User: The target is the toxin MazF from Actinomycetota: MNYRQGDIVFDRYPDPIGHDPAGSRPALVVSDDFFNMSTSMTLLCPITSSAHVFPLHIDLPSGLGVSGKVATEQLRAFDLNHRSPKVIDHLDPASETMRAVLECVKSFF
The starting antibody Fv is: VH: QVQLVQSGGEVKKPGASVKVSCKASGYKFGGLIISWVRQAPGQGLEWMGWIVAPLSKTKYAQKVQGRVSMTIDTHTSTANMELRSLRSDDTAVYYCAKGSLDIFSGGSGTALAVWGQGTTVTVSS VL: DVVMTQSPLSLPVTLGQPASISCRSSQSLLDSNGNTYLSWFQQRPGQSPRRLIYKASNRASGVPDRFSGSGSGTDFTLKISRVEAEDVGVYYCMQDFLGVTTFGGGTKVEIK

This is the structural model for those sequences.
Amino acid sequence: MNYRQGDIVFDRYPDPIGHDPAGSRPALVVSDDFFNMSTSMTLLCPITSSAHVFPLHIDLPSGLGVSGKVATEQLRAFDLNHRSPKVIDHLDPASETMRAVLECVKSFF
Amino acid sequence: QVQLVQSGGEVKKPGASVKVSCKASGYKFGGLIISWVRQAPGQGLEWMGWIVAPLSKTKYAQKVQGRVSMTIDTHTSTANMELRSLRSDDTAVYYCAKGSLDIFSGGSGTALAVWGQGTTVTVSS
Amino acid sequence: DVVMTQSPLSLPVTLGQPASISCRSSQSLLDSNGNTYLSWFQQRPGQSPRRLIYKASNRASGVPDRFSGSGSGTDFTLKISRVEAEDVGVYYCMQDFLGVTTFGGGTKVEIK
């Protein structure tokens, strides 16, 4: 299954061992389409509903089918050879929100 | 290990401005989050705000809102805090502090993990 | 803003004896993920603050195991199992739950 940058994914049947980074929370695909298609891996940031305010958490815009904040500091890889999480929404990769998320992720390097 | 080194102490008159710098050395972390805390003589700790390098996103304490500006230069790993329209009750030691990330504790990270040495600002009329 | 109340304000202690400091928040610091956003700091005379405990019970790196934190929700305790001379200073609790950081008023620990 091909995931696009901006896809919001969720695994309704999470792996208890934790091999699946989408786990029990929705996650935003941040890796670009070329990386996602060329590898078995996709880079994700979890979406948190915690009330905790942390400087590296970026609010999702209104109008999506999911709400919360993108936890950019929790960037992790997703193994496509494991369970295939369902795409439940899509954040436009050109949106202000995605640009903010990518700027945070890029600052880690 | 990360060290935070602050600029030297300053004496200012009421109405002036002060700029305190805070430089990170040793281990550089790209997503630099810096908080500022001050302590008046004989008093407790008072949070002033934080800044995160990406997006220059800030949050300021209500008491200093409108008088404070915080910046980070990621090239030099230096944070600056400017406090304007100084009053005598702004006399304090000003600290910068860096948060840390802790993936194992749910990934949110924690504030104020590493502190600078402090900068004494004296406002005298 | 979340109000943090420490007690006692002053705590004279005998070397080698235990010490206990209390902190109460005006609202819960526990999030839906089970994290509690409460930290403890030590400030020795003339020094910068040093973090002892984060997320209520986790000892920061390099902090001796005689320091421990406990509590959840709104009531928190810092314990020193055997006070040493180097433990003199002021101790602060702090919350950073909802984007505005607040400190307790401090507890001055002195050797009697």
């Amino acid at each position: 299954m091909n995931y696009r940058q901006g896809d919001i994914v969720f695994d309704r049947y999470p792996d208890p061992i934790g091999h699946d980074p989408a786990g029990s929370r929705p996650a935003l695909v941040v890796s670009d389409d070329f990386f996602n298609m060329s590898t078995s891996m996709t880079l994700l940031c979890p979406i948190t509903s915690s009330a905790h305010v942390f400087p590296l958490h970026i609010d999702l815009p209104s109008g999506l089918g999911v709400s919360g904040k993108v936890a950019t500091e929790q960037l992790r890889a997703f193994d496509l050879n494991h369970r295939s999480p369902k795409v439940i929404d899509h954040l436009d990769p050109a949106s202000e929100t995605m640009r903010a998320v990518l700027e945070c992720v890029k600052s880690f390097f | 290990q990360v060290q935070l080194v602050q600029s030297g102490g300053e004496v200012k008159k009421p109405g002036a401005s002060v700029k305190v710098s805070c430089k990170a050395s040793g281990y550089k972390f790209g997503g630099l989050i810096i908080s500022w805390v001050r302590q008046a003589p004989g008093q407790g700790l008072e949070w002033m705000g934080w800044i995160v390098a990406p997006l220059s996103k800030t949050k300021y304490a209500q008491k200093v809102q409108g008088r404070v500006s915080m910046t980070i230069d990621t090239h030099t790993s230096t944070a600056n805090m400017e406090l304007r329209s100084l009053r005598s009750d702004d006399t304090a030691v000003y600290y910068c502090a860096k948060g840390s990330l802790d993936i194992f504790s749910g990934g949110s990270g924690t504030a104020l993990a590493v502190w600078g040495q402090g900068t004494t600002v004296t406002v005298s009329s | 803003d979340v109000v943090m109340t420490q007690s006692p304000l002053s705590l004279p202690v005998t070397l080698g004896q235990p010490a206990s400091i209390s902190c109460r928040s005006s609202q819960s610091l526990l999030d839906s993920n089970g994290n509690t956003y409460l930290s403890w700091f030590q400030q020795r005379p003339g020094q910068s603050p040093r973090r002892l405990i984060y997320k209520a019970s986790n000892r920061a790196s390099g902090v001796p195991d005689r320091f421990s934190g406990s509590g959840s929700g709104t009531d928190f305790t810092l314990k020193i199992s055997r006070v040493e001379a180097e433990d003199v200073g002021v101790y602060y609790c702090m919350q950073d739950f909802l984007g505005v950081t607040t400190f307790g008023g401090g507890t001055k620990v002195e050797i009697k």
How does it sit?

Advisor: The structures and outcomes here are all predictions, not measurements. Numbering runs sequentially along each chain; antibody residues are marked VH or VL, and the rest belong to MazF.

The Fv straddles the target loop from Ser49 to Leu56. VH Ile33, Trp50 and Val52 cover its hydrophobic stretch, Phe54 to Leu56, while VL loops hold Ser50 to Val53. VH Gly31, Pro54 and Leu55 meet the helix bearing Ala100 to Ser107, and CDR-H3 reaches Glu73 and Gln74.

User: What happens in the first round, with VH Gly31Ala and VL Tyr37His?

Advisor: The pair ranks worse. VH Gly31 in CDR-H1 forms a backbone hydrogen bond with Ser107, and VL Tyr37 in CDR-L1 lies against His52 and hydrogen-bonds to it. The variant has no reliable placement. An added methyl could crowd the helix, or the smaller ring could fit His52 poorly.

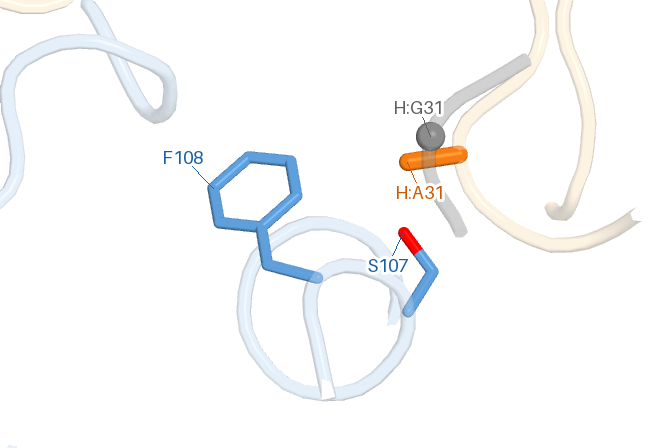
VH Gly31Ala near Ser107 and Phe108, with the old side chain gray, the new one orange and target residues blue. Throughout, dashed lines are the polar contacts of just the one model drawn; some don't hold up in repeat predictions, and the text doesn't count them.

User: And VH Lys57Ser with VL Ser32Tyr?

Advisor: The modelled interaction gets weaker. In CDR-H2, VH Lys57 hydrogen-bonds to the backbone of Pro55 and His57, whereas serine makes no lasting contact, probably for lack of reach. VL Ser32 grazes Ser49 and Ser50, and tyrosine only grazes Ser49.

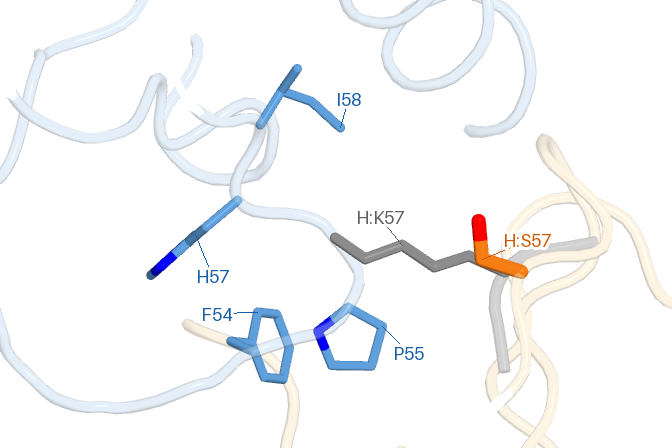
VH Lys57Ser with Phe54, Pro55, His57 and Ile58.

User: What about VH Phe29Leu?

Advisor: It ranks about level, so the start remains the working design. This CDR-H1 phenylalanine has no stable target contact, and leucine just brushes Ser107. A new bond from the VH Ile103 backbone to Arg76 brings no evident advantage.

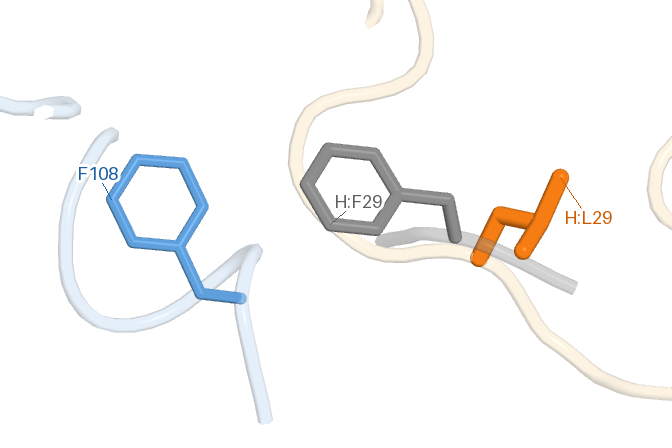
VH Phe29Leu near Phe108.

User: How do VH Pro54Tyr and VL Tyr37Arg fare?

Advisor: This variant is far less likely to bind, by the model, and cannot be placed with confidence. VH Pro54 nestles against Glu103, Cys104 and Ser107, where tyrosine may be too bulky. Arginine also removes the aromatic ring beside His52, so either mutation could be responsible.

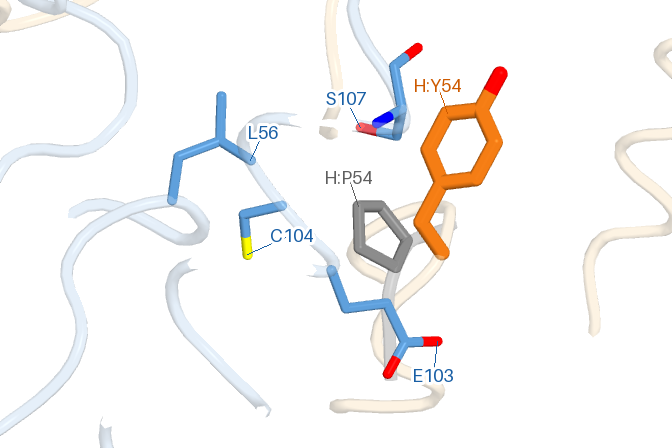
VH Pro54Tyr laid onto the earlier pose, with Leu56, Glu103, Cys104 and Ser107.

User: And VL Leu98Phe in CDR-L3?

Advisor: The ranking hardly moves, and it is not kept. Leucine rests on Ala51, while phenylalanine only skims Val53. VH Gly31 also loses its bond to Ser107, and VL Asp31 its packing against Ser50. The contacts do not explain why these losses cost so little.

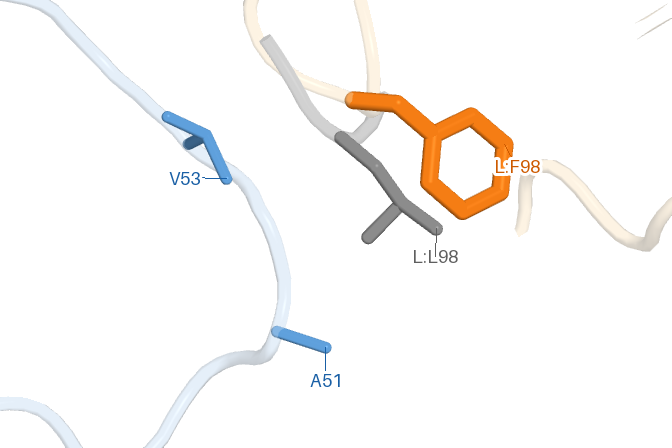
VL Leu98Phe with Ala51 and Val53.

User: What does VL Phe97Ser do next door?

Advisor: It is predicted to diminish binding. VL Phe97 covers Ala51 and His52, and its backbone hydrogen-bonds to that of Val53. With serine the pose becomes uncertain, suggesting that the large nonpolar ring helps seat CDR-L3 on this loop.

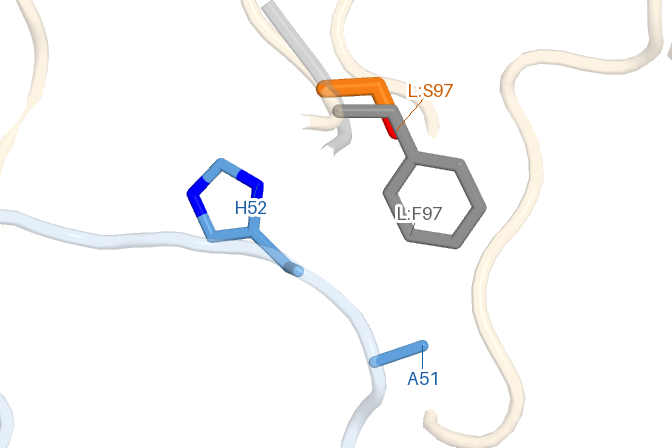
VL Phe97Ser with Ala51 and His52.

User: How about VH Gly99Pro with VH Asp102Asn?

Advisor: Together they rank higher and become the working design. Neither original CDR-H3 residue holds the target. Proline stays out of contact too, asparagine lightly touches Glu73, and VH Ile103 now leans on Phe108. Proline may stiffen the loop, and losing a negative charge may ease the approach to Glu73, but their contributions cannot be separated.

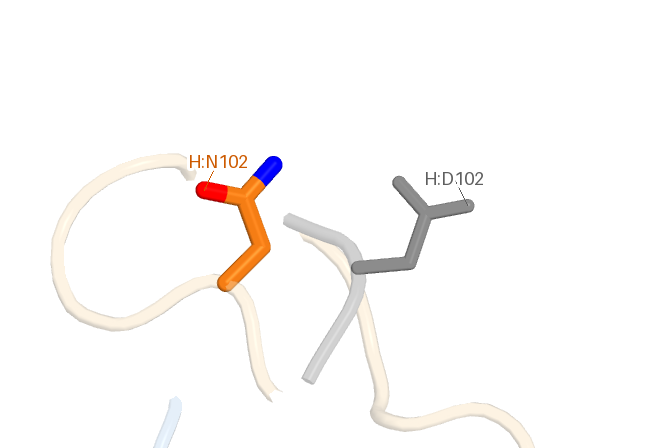
VH Asp102Asn, with no target residue close enough to draw.

User: What follows from VH Ser108Thr and VL Asp31Lys?

Advisor: The modelled interaction becomes much weaker, with no dependable pose. VH Ser108 only skirts Glu73 and Gln74, but VL Asp31 sits against Ser50 and hydrogen-bonds to it. Swapping that short acceptor for a long, positive side chain is a plausible cause, though threonine may contribute.

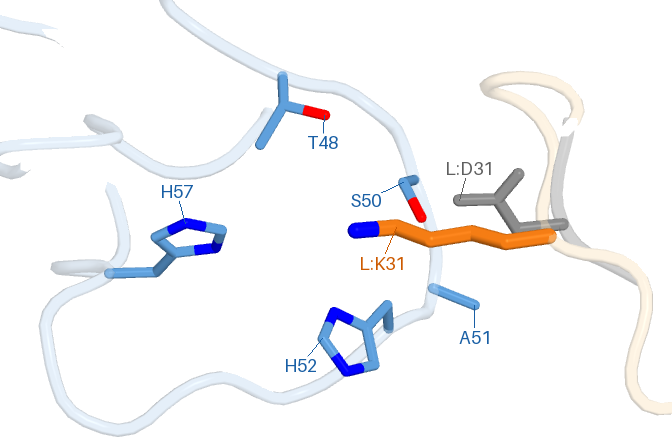
VL Asp31Lys laid onto the earlier pose, with Thr48, Ser50, Ala51, His52 and His57.

User: And VH Leu101Met with VH Ile103Tyr?

Advisor: Predicted binding is essentially unchanged, so neither is adopted. Methionine keeps leucine's contact with Phe54 and trades Leu56 for Glu73. Tyrosine gives up isoleucine's packing against Glu73 and Phe108 for glancing contact with His19 and Arg76, and VH Lys57 stops resting on Pro55. CDR-H3 seems to tolerate other large side chains here.

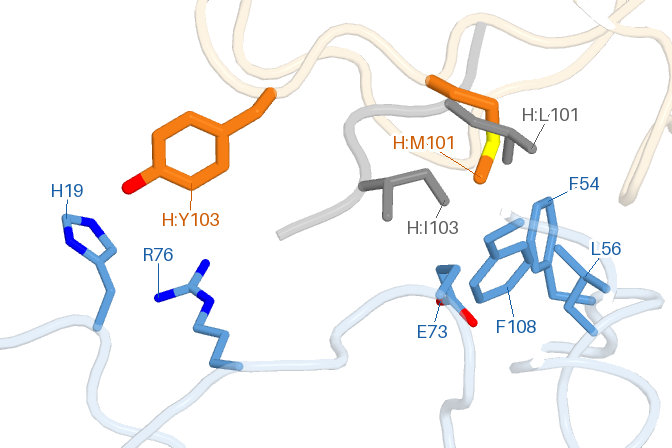
VH Leu101Met and Ile103Tyr with His19, Phe54, Leu56, Glu73, Arg76 and Phe108.

User: What about VH Gly31Arg and VL Tyr37Ile?

Advisor: They rank far below the working design, and no convincing pose emerges. Arginine adds bulk where glycine bonds to the Ser107 backbone, and branched isoleucine replaces the flat ring against His52. Either could spoil the fit.

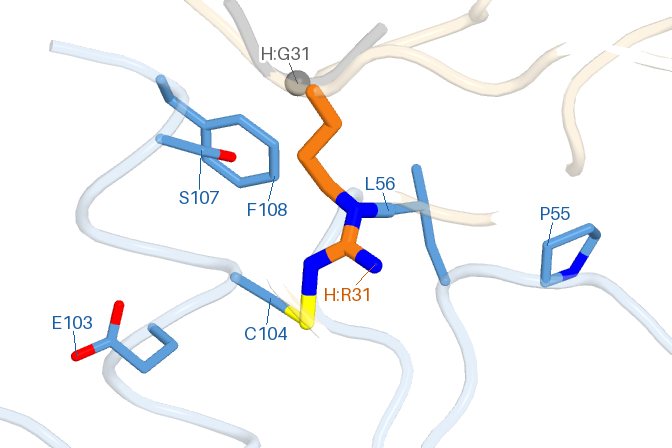
VH Gly31Arg with Pro55, Leu56, Glu103, Cys104, Ser107 and Phe108.

User: And VH Leu55Val with VH Lys57Asp?

Advisor: By the model, this variant is less likely to bind. VH Leu55 spans Ala100 and Glu103, while the shorter valine reaches only Ala100. Aspartate loses the lysine's packing and hydrogen bond at Pro55. Like serine earlier, it is short, and it is also ill suited to donating a bond to a backbone carbonyl.

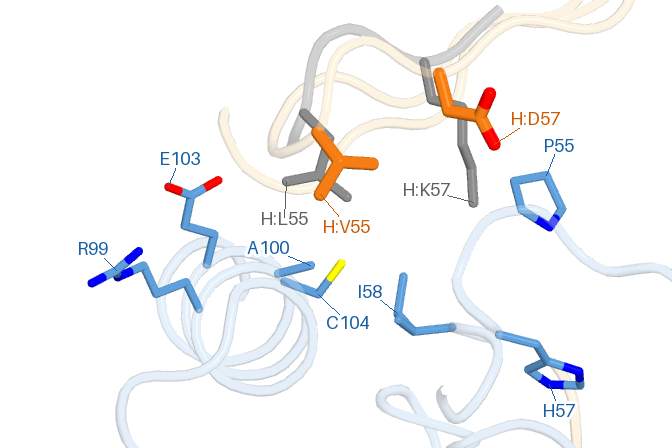
VH Leu55Val and Lys57Asp with Pro55, His57, Ile58, Arg99, Ala100, Glu103 and Cys104.

User: What if VH Phe29Leu comes with VH Ala111Leu?

Advisor: The pair is predicted to boost binding, and both join the working design. VH position 29 stays off the target. In CDR-H3, leucine at 111 settles against Phe54 and Pro55, which alanine does not reach. That added hydrophobic cover is the likelier explanation, since VH Phe29Leu alone is neutral in the starting design.

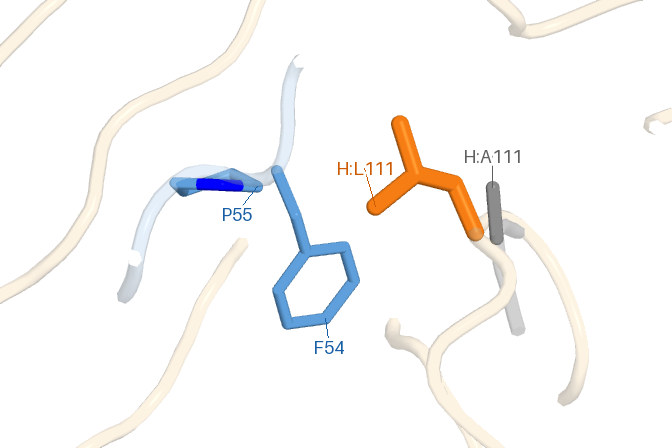
VH Ala111Leu with Phe54 and Pro55.

User: And the neighboring VH Thr110Ser?

Advisor: The modelled interaction gets stronger, so serine is carried forward. Threonine brushes Phe54, while serine has no persistent contact. Elsewhere, VH Phe104 gains packing against Glu73 and Phe108, VH Lys57 regains its bond to the His57 backbone, and VH Leu101 leaves Phe54. Removing a methyl probably helps indirectly, by letting CDR-H3 resettle.

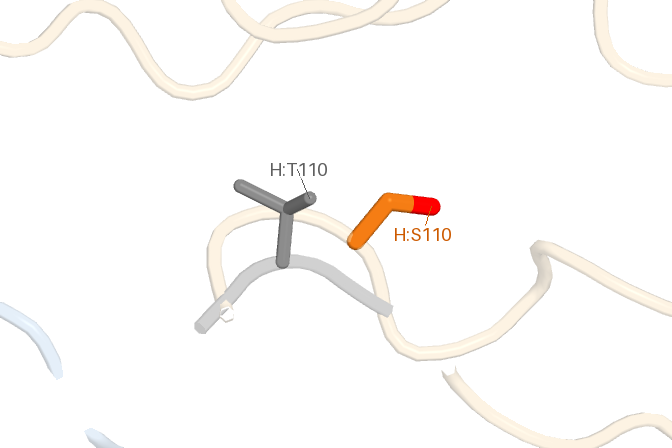
VH Thr110Ser, with no target residue near enough to show.

User: How does VH Ile103Ala do?

Advisor: It ranks lower. The isoleucine's backbone hydrogen-bonds to Gln74, and with alanine that contact disappears. Alanine has the same backbone atoms, so a larger side chain presumably helps position the loop, consistent with tyrosine being tolerated earlier.

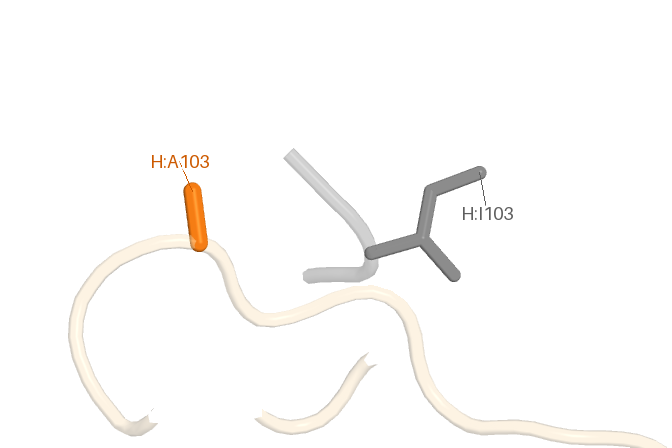
VH Ile103Ala, with the old binder laid onto the new pose and no target residue close enough to draw.

User: What about VL Asp31Leu and VL Tyr37Asn?

Advisor: They are predicted to diminish binding sharply, leaving the placement unresolved. Leucine's side chain cannot reproduce the aspartate's hydrogen bond to Ser50, and asparagine offers His52 much less surface than tyrosine. Both CDR-L1 contacts change at once, so their shares are unknown.

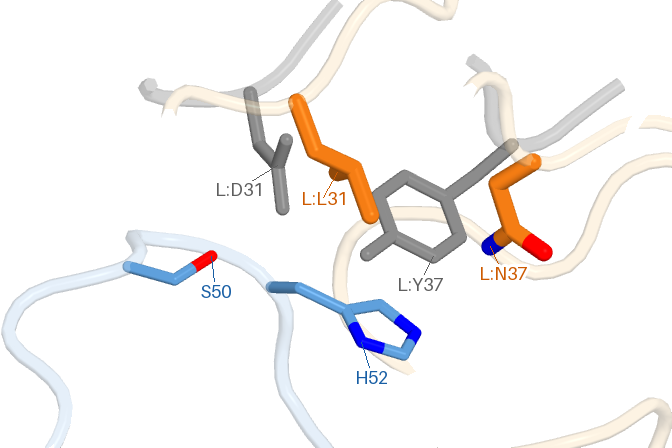
VL Asp31Leu and Tyr37Asn with Ser50 and His52.

User: And VH Gly31Ser with VL Tyr37Arg?

Advisor: That combination ranks much worse. Arginine still lies against His52, but serine loses glycine's backbone bond to Ser107. VH Lys57 also lets go of Pro55, and VH Phe104 of Glu73. The disturbance spreads across VH, though it cannot be pinned on either mutation.

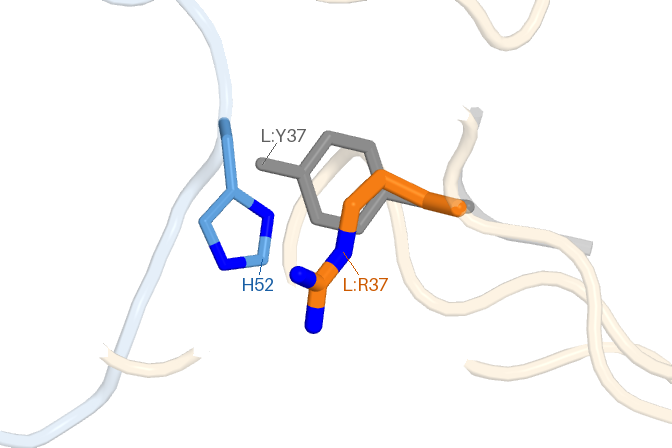
VL Tyr37Arg with His52.

User: Which design is best overall, and what does this target want?

Advisor: The best carries VH Phe29Leu, Gly99Pro, Asp102Asn, Thr110Ser and Ala111Leu: VH: QVQLVQSGGEVKKPGASVKVSCKASGYKLGGLIISWVRQAPGQGLEWMGWIVAPLSKTKYAQKVQGRVSMTIDTHTSTANMELRSLRSDDTAVYYCAKPSLNIFSGGSGSLLAVWGQGTTVTVSS VL: DVVMTQSPLSLPVTLGQPASISCRSSQSLLDSNGNTYLSWFQQRPGQSPRRLIYKASNRASGVPDRFSGSGSGTDFTLKISRVEAEDVGVYYCMQDFLGVTTFGGGTKVEIK

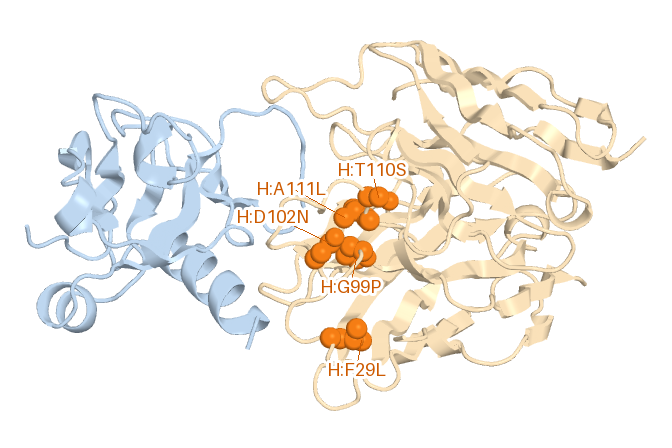
The whole final complex, with MazF pale blue, the Fv pale orange and side chains that differ from the start as orange spheres.

It ranks far above the start, with moderate confidence in its predicted interface.

The predictions favor hydrophobic cover over Phe54, Pro55 and Leu56, supplied by VH Ile33, Trp50, Val52 and Leu111, with a long hydrogen-bond donor, VH Lys57, reaching the adjacent backbone. Around His52 they favor the aromatic VL Phe97 and Tyr37, plus a short acceptor, VL Asp31, for Ser50. The helix appears to suit compact VH Gly31 and Pro54, alongside Leu55. In CDR-H3 they favor the Pro99 and Asn102 pair, a small Ser110, and sizeable residues at 103 and 104, whose backbones bond to Gln74 and Arg76.

They argue against shrinking VL Phe97 or VH Ile103. They also caution against shortening VH Lys57, enlarging VH Gly31 or Pro54, and replacing VL Asp31 or Tyr37, although that evidence comes only from paired mutations.